# Reviewing a minibinder for D,D-heptose 1,7-bisphosphate phosphatase

The starting design is an 82-residue minibinder that lays an extended N-terminal loop and two helices against bacterial D,D-heptose 1,7-bisphosphate phosphatase.

Target sequence: MQNKAVFFDRDGTLNVDVHYLHDPADFVWIEGAMDAIRWANVHDYLVVVVTNQSGIARGYYDEAAVHRLHDWMNVQLAAYGAHIDAFYYCPHHAEGSVPAYRTMCDCRKPAPGMILRAIAEHNIDPAASVLFGDAASDVAAAEAAGVRGVCYTGGSLCACVQSALEHR

Starting binder: MPEHATRFSGTLDQVEIILEAVLAQLKAGEVSPRTAYRQILQVNESPDFATGLVGDDIERYDADDLIELFREALREARRRKQ

In silico complex, binder last:
């Protein structure tokens, strides 16, 4: 049996975008973001984050910092009755300062690589799934993976998610 | 190019916080067994916690089974902290 998923962009969708966010002390949840995750949990969606993290390629923080922030997010969510099932990130950028991450890749959105990997690893039905993100590159990545993309433009993220999924 | 995924690597303190919250939610009927099972699978990815307590058959656990699993997991996390 395949799973259905809600994919979320992180910066600008789940959290306020403060550019190169990596420290939990700077993390601020977007209005309705925790509620949106919880709503998806109780409606049997897997919740998957797909995020470009070019700060790694620029040397501003490392992969360990991203892992720690994502662990911290799930601790916060657990107290709220919510849970993110998986996180995928792209550490690459063609113009990065760190040679190991200075490359063209197929995972940096708008390329669909992170979404395709999540689909394969979690047995996700892309036709039953939806991505929410605040940028055109998010929607493009979703559509390239066969997943409906919805642009979040402000207000309650939970209202956005419910509107998109309850009218199907 | 390799795609990077975050596996849960939280500390035993973070594992304990998650287990306590979800156990309370299971007892209150506020989390589905399937969601709770995925959460314990995820915390079991922590190098500090990884145990043989968690099975792979998510569709066979009911709430009572998961309450017992979470109690045992929580006891183990607390033991390892000592």
């Amino acid at each position: 049996m395949q799973n259905k998923a809600v994919f979320f962009d992180r910066d600008g969708t789940l959290n306020v975008d403060v550019h190169y966010l990596h420290d939990p002390a700077d993390f601020v949840w977007i209005e309705g973001a925790m509620d949106a995750i919880r709503w998806a949990n109780v409606h049997d969606y897997l919740v998957v984050v797909v995020t470009n993290q070019s700060g790694i390629a620029r040397g501003y923080y490392d992969e360990a910092a991203v892992h720690r922030l994502h662990d911290w997010m799930n601790v916060q969510l657990a107290a709220y009755g919510a849970h993110i099932d998986a996180f995928y990130y792209c550490p690459h950028h063609a113009e990065g300062s760190v040679p190991a991450y200075r490359t063209m890749c197929d995972c940096r959105k708008p390329a669909p690589g992170m979404i395709l990997r999540a689909i394969a690893e979690h047995n996700i039905d892309p036709a039953a799934s939806v991505l929410f993100g605040d940028a055109a590159s998010d929607v493009a990545a979703a559509e390239a993976a066969g997943v409906r993309g919805v642009c979040y433009t402000g207000g309650s993220l939970c209202a956005c998610v419910q509107s998109a999924l309850e009218h199907r | 190019m390799p795609e990077h995924a975050t596996r849960f690597s939280g500390t035993l303190d973070q594992v304990e916080i998650i287990l306590e919250a979800v156990l309370a939610q299971l007892k209150a009927g506020e989390v589905s067994p399937r969601t709770a099972y995925r959460q314990i699978l995820q915390v079991n990815e922590s190098p500090d916690f990884a145990t043989g307590l968690v099975g792979d058959d998510i569709e066979r656990y009911d709430a009572d089974d998961l309450i017992e699993l979470f109690r045992e997991a929580l006891r183990e996390a607390r033991r390892r902290k000592q």

In the binder's loop, H4 and T6 pair backbone to backbone with target strand residues Y89 and F87, while F8, S9 and G10 gather around target D71. The first helix covers target V75 and A78 with Q14, I17, I18 and A21. From the second, R38 rests on target L46, and Q39 and Q42 on target H83.

All structures and binding effects here are computed by a prediction model, not measured in a laboratory. Each step mutates the running best and is compared with it.

## Step 1: E3T, R7K and G10N

The predicted effect of these loop mutations is negative. T3 removes a negative charge near target D106 and adds packing on Y88, but gives up a hydrogen bond to the M114 backbone. K7, like the arginine, only grazes the target. N10 loses glycine's backbone hydrogen bond to target D71, and binder F8 moves from D71 to F87. Loosening the hold on D71 may be the cost, though no mutation is isolated.

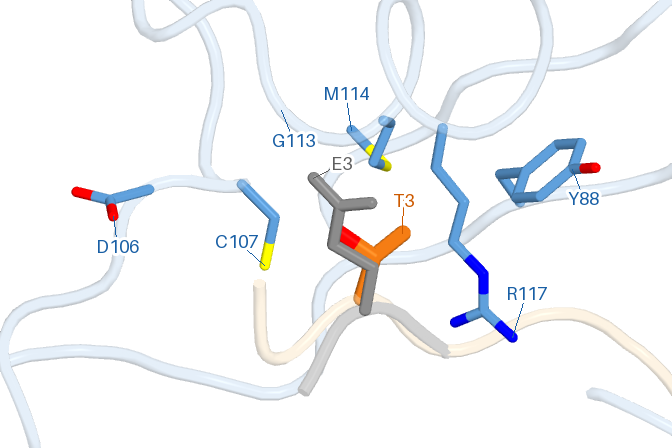
E3T near target Y88, D106, M114 and R117, with the old side chain gray, the new one orange and target residues blue. The close-ups each come from a single predicted structure, whose polar contacts are dashed; the discussion ignores those that don't recur across predictions.

## Step 2: Q14E

Q14E has a negative predicted effect. Glutamate still packs on target V75 from the first helix, but brings a negative charge close to target D71. Since the two side chains are nearly the same shape, repulsion is the likely cause.

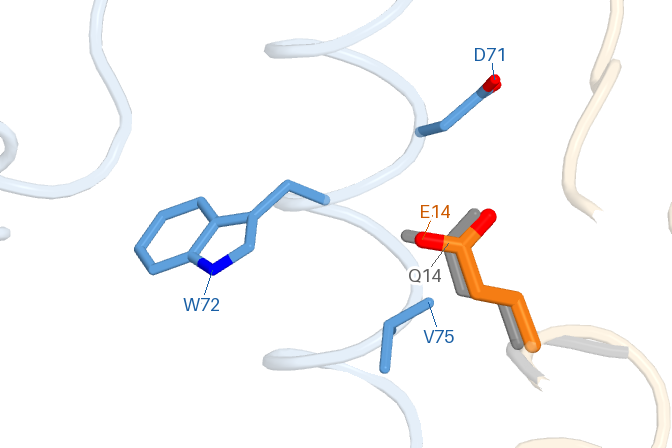
Q14E beside target D71, W72 and V75.

## Step 3: Q39M

Here the predicted effect is neutral, and the running best stays. Methionine, on the second helix, keeps target H83 and adds A78. Binder R38 and Q25 also gain contacts, but A21 leaves A78, and T6 trades packing on target H70 and F87 for Y89. The gains and losses may cancel.

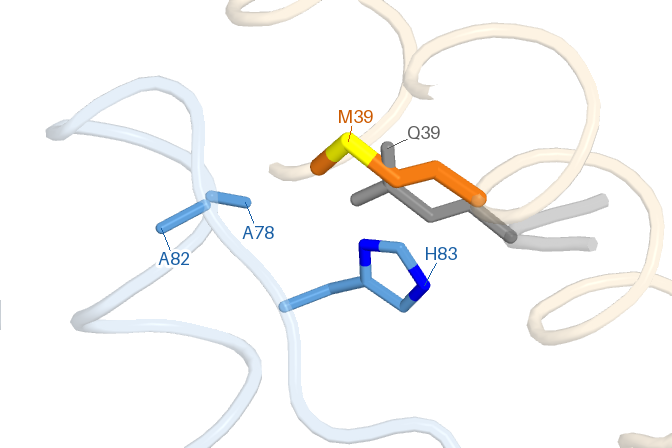
Q39M with target A78, A82 and H83.

## Step 4: P2L

P2L is neutral in the prediction. Proline only brushes target H92, whereas leucine settles against C107, G113, M114 and R117. Extra packing at this end of the loop appears to be worth little.

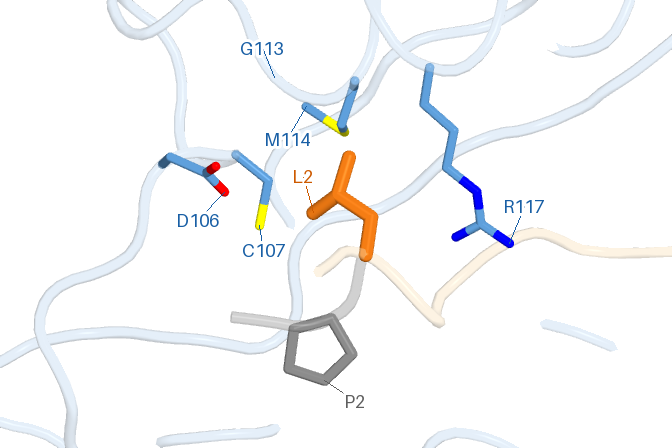
P2L with target C107, G113, M114 and R117.

## Step 5: M1Q

The predicted effect is positive, and M1Q enters the running best. Methionine packs on target H92 and T103, while glutamine only skims H92, C105 and C107. A polar residue may suit an exposed chain end, but the contacts do not explain the gain.

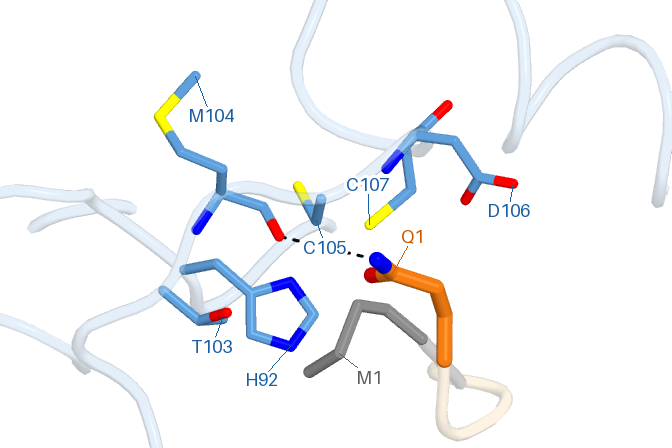
M1Q near target H92, T103, C105 and C107.

## Step 6: E3R

Reversing this charge has a neutral predicted effect. In the running best, E3 now packs only on target R117, and arginine does the same, while binder T6 shifts its packing from F87 to Y89. Charge seems to matter little at position 3.

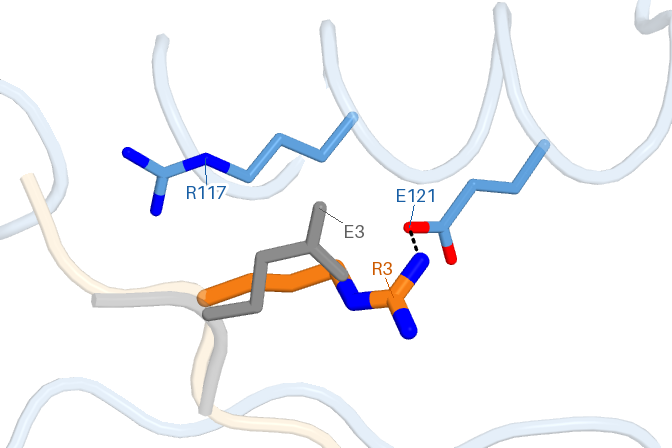
E3R beside target R117 and E121.

## Step 7: S9R

For S9R, the predicted effect is neutral. Serine hydrogen-bonds to target D71 through both backbone and side chain. Arginine keeps the backbone bond and packs on target H67, which may offset the lost hydroxyl, but forms no salt bridge with D71.

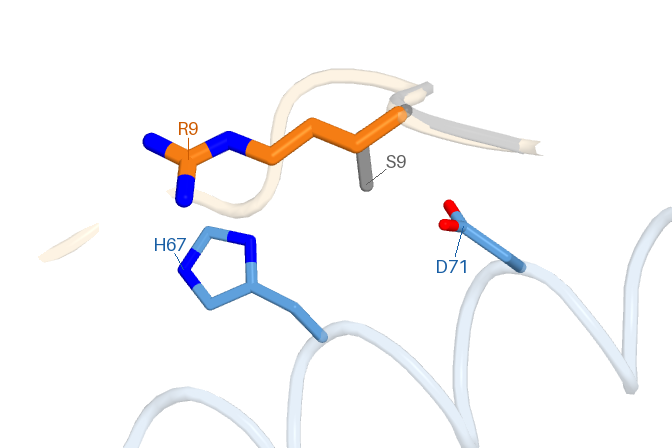
S9R with target H67 and D71.

## Step 8: Q1Y, A5Y and Q14N

Together these have a negative predicted effect. Y1 leaves the vicinity of target H92 to pack on R117. Y5 rests on target Y88, as alanine does, and the shorter N14 still reaches V75. No packing contact is lost, so the contacts single out neither a cause nor a mutation.

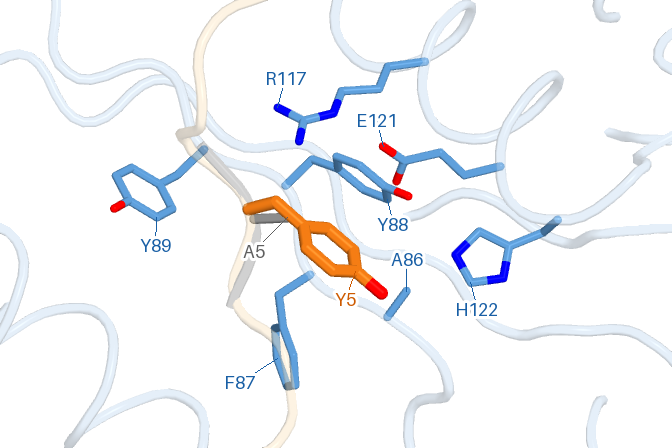
A5Y among target F87, Y88, R117 and E121.

## Step 9: Q14L

The predicted effect is strongly negative. Leucine looks a natural partner for target V75, which glutamine packs on, yet the model no longer places the binder reliably, leaving no contacts to interpret. Taken with the glutamate and asparagine variants, this suggests that position 14 prefers a long, unbranched, neutral polar side chain.

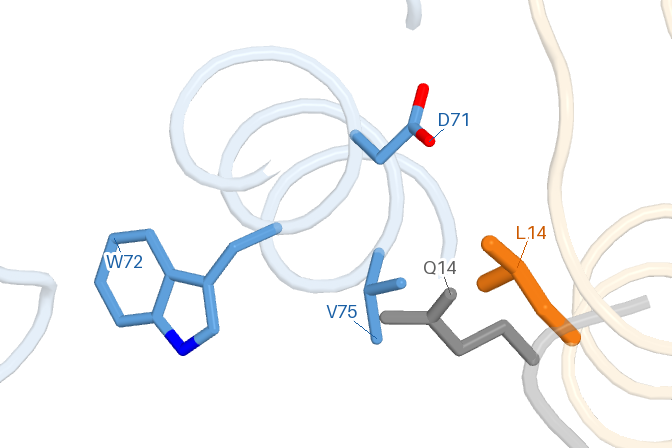
Q14L near target D71, W72 and V75.

## Step 10: E3W

Tryptophan gives a neutral predicted effect. It extends glutamate's packing on target R117 to Y88 and C107, and binder Q42 picks up packing on H83. As with P2L, covering more of this patch brings no evident reward.

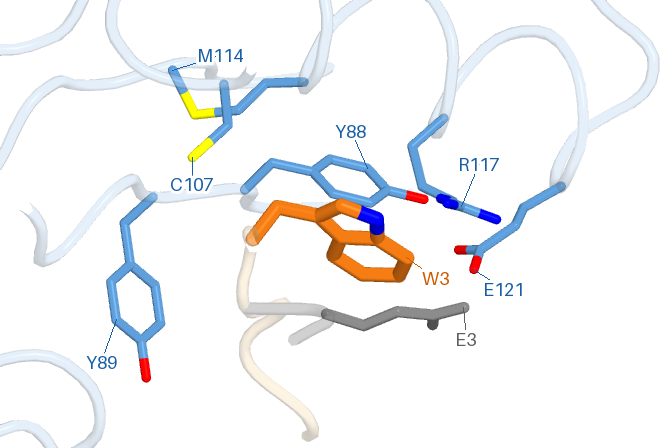
E3W against target Y88, C107 and R117.

## Step 11: R7H, I18V and R38N

This combination's predicted effect is negative. H7 stays at the margin of the interface, and the smaller V18 retains target V75 and A78. In the running best, binder R38 packs on target L46 and forms a salt bridge with D85, and the short, uncharged asparagine keeps neither. That loss is a plausible cause, though the other mutations, or accompanying shifts at binder T6 and F8, may contribute.

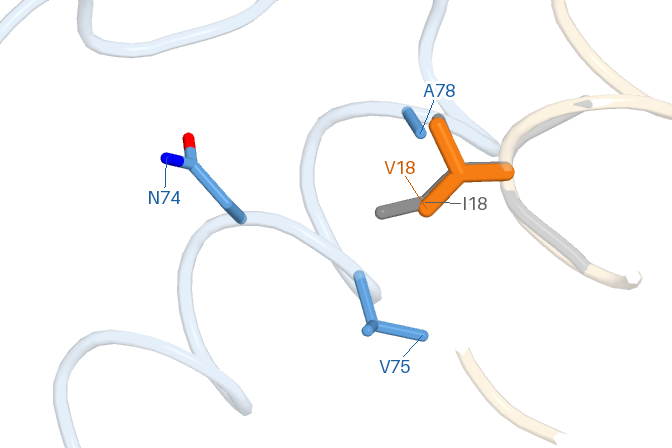
I18V facing target N74, V75 and A78.

## Step 12: F8E

F8E has a strongly negative predicted effect. Phenylalanine packs on target D71, and with glutamate the model finds no dependable placement for the binder. Losing the ring and setting an acid beside D71 could both destabilize the loop's fit.

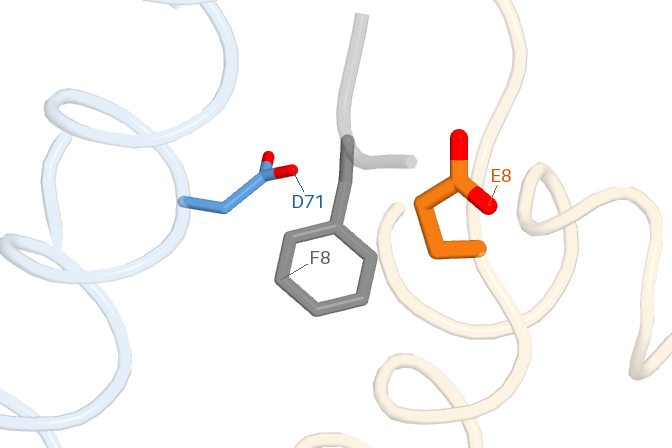
F8E near target D71, with the variant laid onto the earlier design's pose.

## Step 13: Q1F

The prediction shows a neutral effect. Glutamine's glancing contacts with target H92, C105 and C107 give way to no lasting contact at all. Since a hydrophobic ring does about as well, polarity alone is unlikely to explain the gain from M1Q.

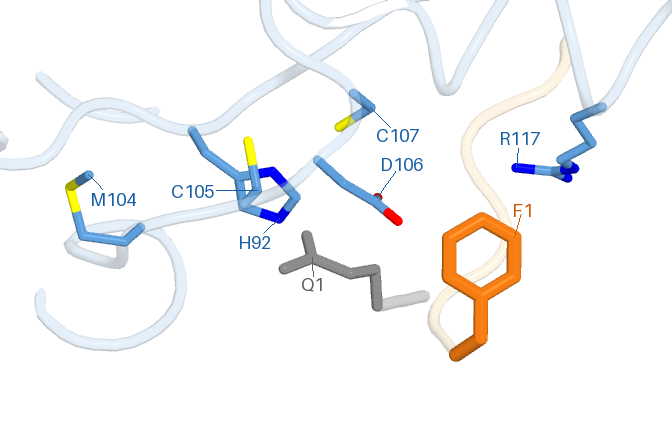
Q1F near target H92, C105 and C107.

## Step 14: E3H

With histidine, the predicted effect is neutral. It keeps the packing on target R117 and adds a backbone hydrogen bond to it, along with packing on C107, while binder A21 loses A78. Position 3 evidently tolerates acidic, basic and aromatic side chains.

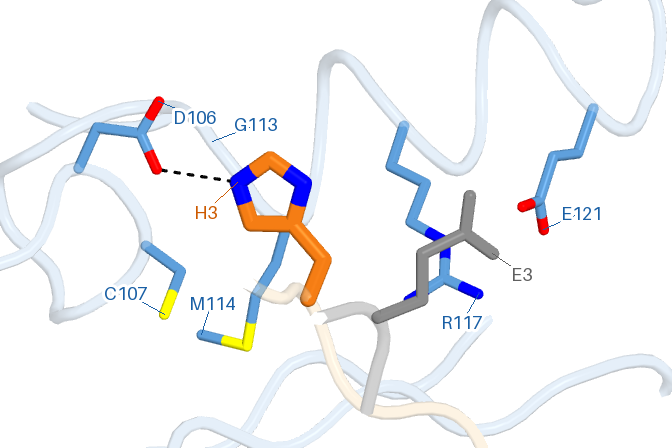
E3H with target C107 and R117.

## Step 15: T35N

T35N has a positive predicted effect and joins M1Q in the running best. Threonine, on the second helix, falls just short of firm contact with target N41 and H83. Asparagine hydrogen-bonds to the N41 backbone and packs on H83. Its amide reaches farther than threonine's hydroxyl, which probably lets it secure this edge of the interface.

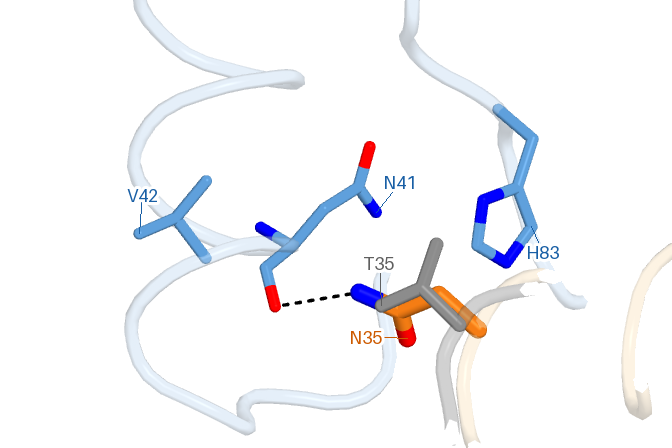
T35N with target N41, V42 and H83.

## Step 16: R7N, F8L and Q39F

The predicted effect of the three is negative. N7 loses arginine's light touch on target H67 and D71, L8 loses the ring's packing on D71, and F39 adds D85 to its H83 contact. The binder shifts: S9 loses its backbone bond to D71, and I18 and Q25 leave target A78 for N74 and N41, respectively. The result is consistent with a need for F8, but the bulky F39 could also drive the shift.

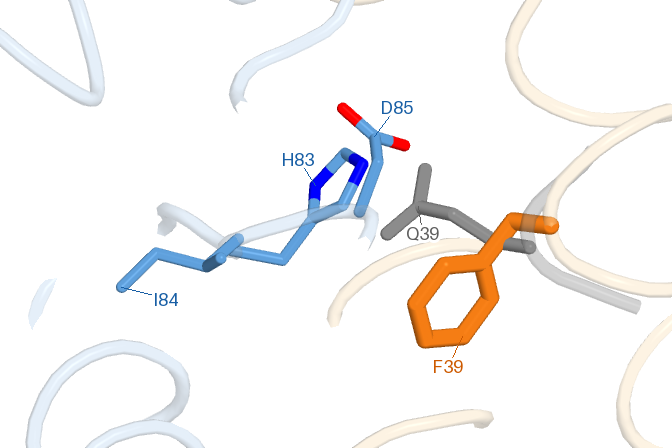
Q39F with target H83, I84 and D85, with the old binder laid onto the new pose.

## Step 17: H4F, A5R and A63R

For this set the predicted effect is positive, and all three are carried forward. F4 preserves histidine's backbone pairing with target Y89 and its packing on E63, Y89 and P91, and also reaches H92. R5 keeps alanine's contact with target Y88 and adds a salt bridge to E121. Binder position 63, on the third helix, stays clear of the target. The loop mutations offer the likelier explanation, but neither is tested alone.

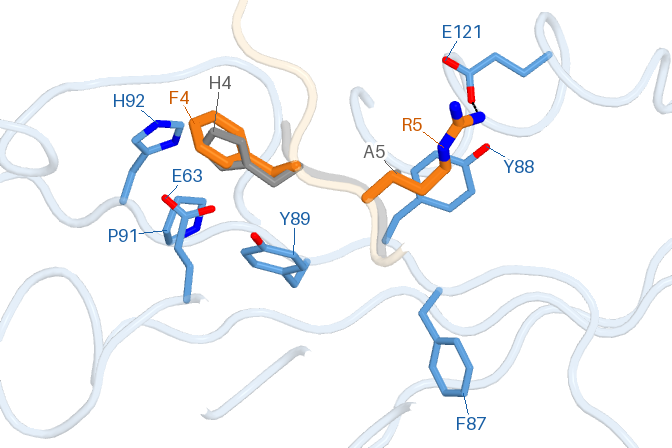
H4F and A5R with target E63, Y88, Y89, P91, H92 and E121.

## Step 18: Q39M

On this running best, Q39M has a negative predicted effect. Methionine again adds target A78 to the H83 contact, and binder Q42 gains a hydrogen bond to N74, so the contacts do not account for the decline. The mutation is neutral in step 3, which suggests that its effect depends on the background, perhaps on N35, which now also packs on H83.

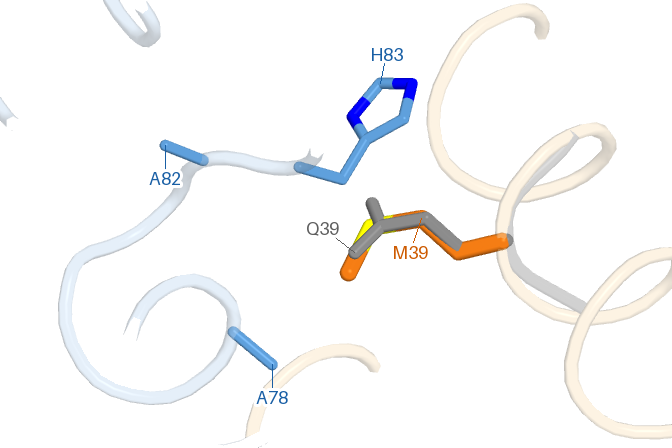
Q39M beside target A78, A82 and H83.

## The final design and the target's preferences

The best design comes from step 17 and carries M1Q, H4F, A5R, T35N and A63R. It is predicted to be far better than the start, with a confidently modelled interface.

Final binder: QPEFRTRFSGTLDQVEIILEAVLAQLKAGEVSPRNAYRQILQVNESPDFATGLVGDDIERYDRDDLIELFREALREARRRKQ

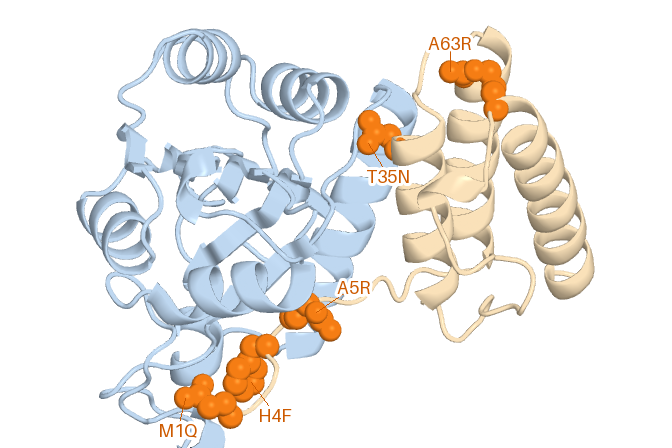
The final complex, with the target pale blue, the binder pale orange and side chains that differ from the start as orange spheres.

The predictions favor a loop that pairs with target Y89 and F87 through binder positions 4 and 6, then holds D71 with an aromatic F8 and the backbones of residues 9 and 10. A ring at 4 and an arginine at 5, reaching target E121, are favored as part of a combined change. Glutamine beats methionine at position 1 for no clear reason, and added packing from positions 2 and 3 gains nothing.

On the helices, the predictions favor glutamine at 14, nonpolar cover for target V75 and A78 from positions 17, 18 and 21, and asparagine at 35 to reach the N41 backbone. Less certainly, they support keeping arginine at 38, near target L46 and D85, and glutamine at 39, against H83. They argue against acids near target D71, leucine at 14, and assuming that a larger contact patch means a better design.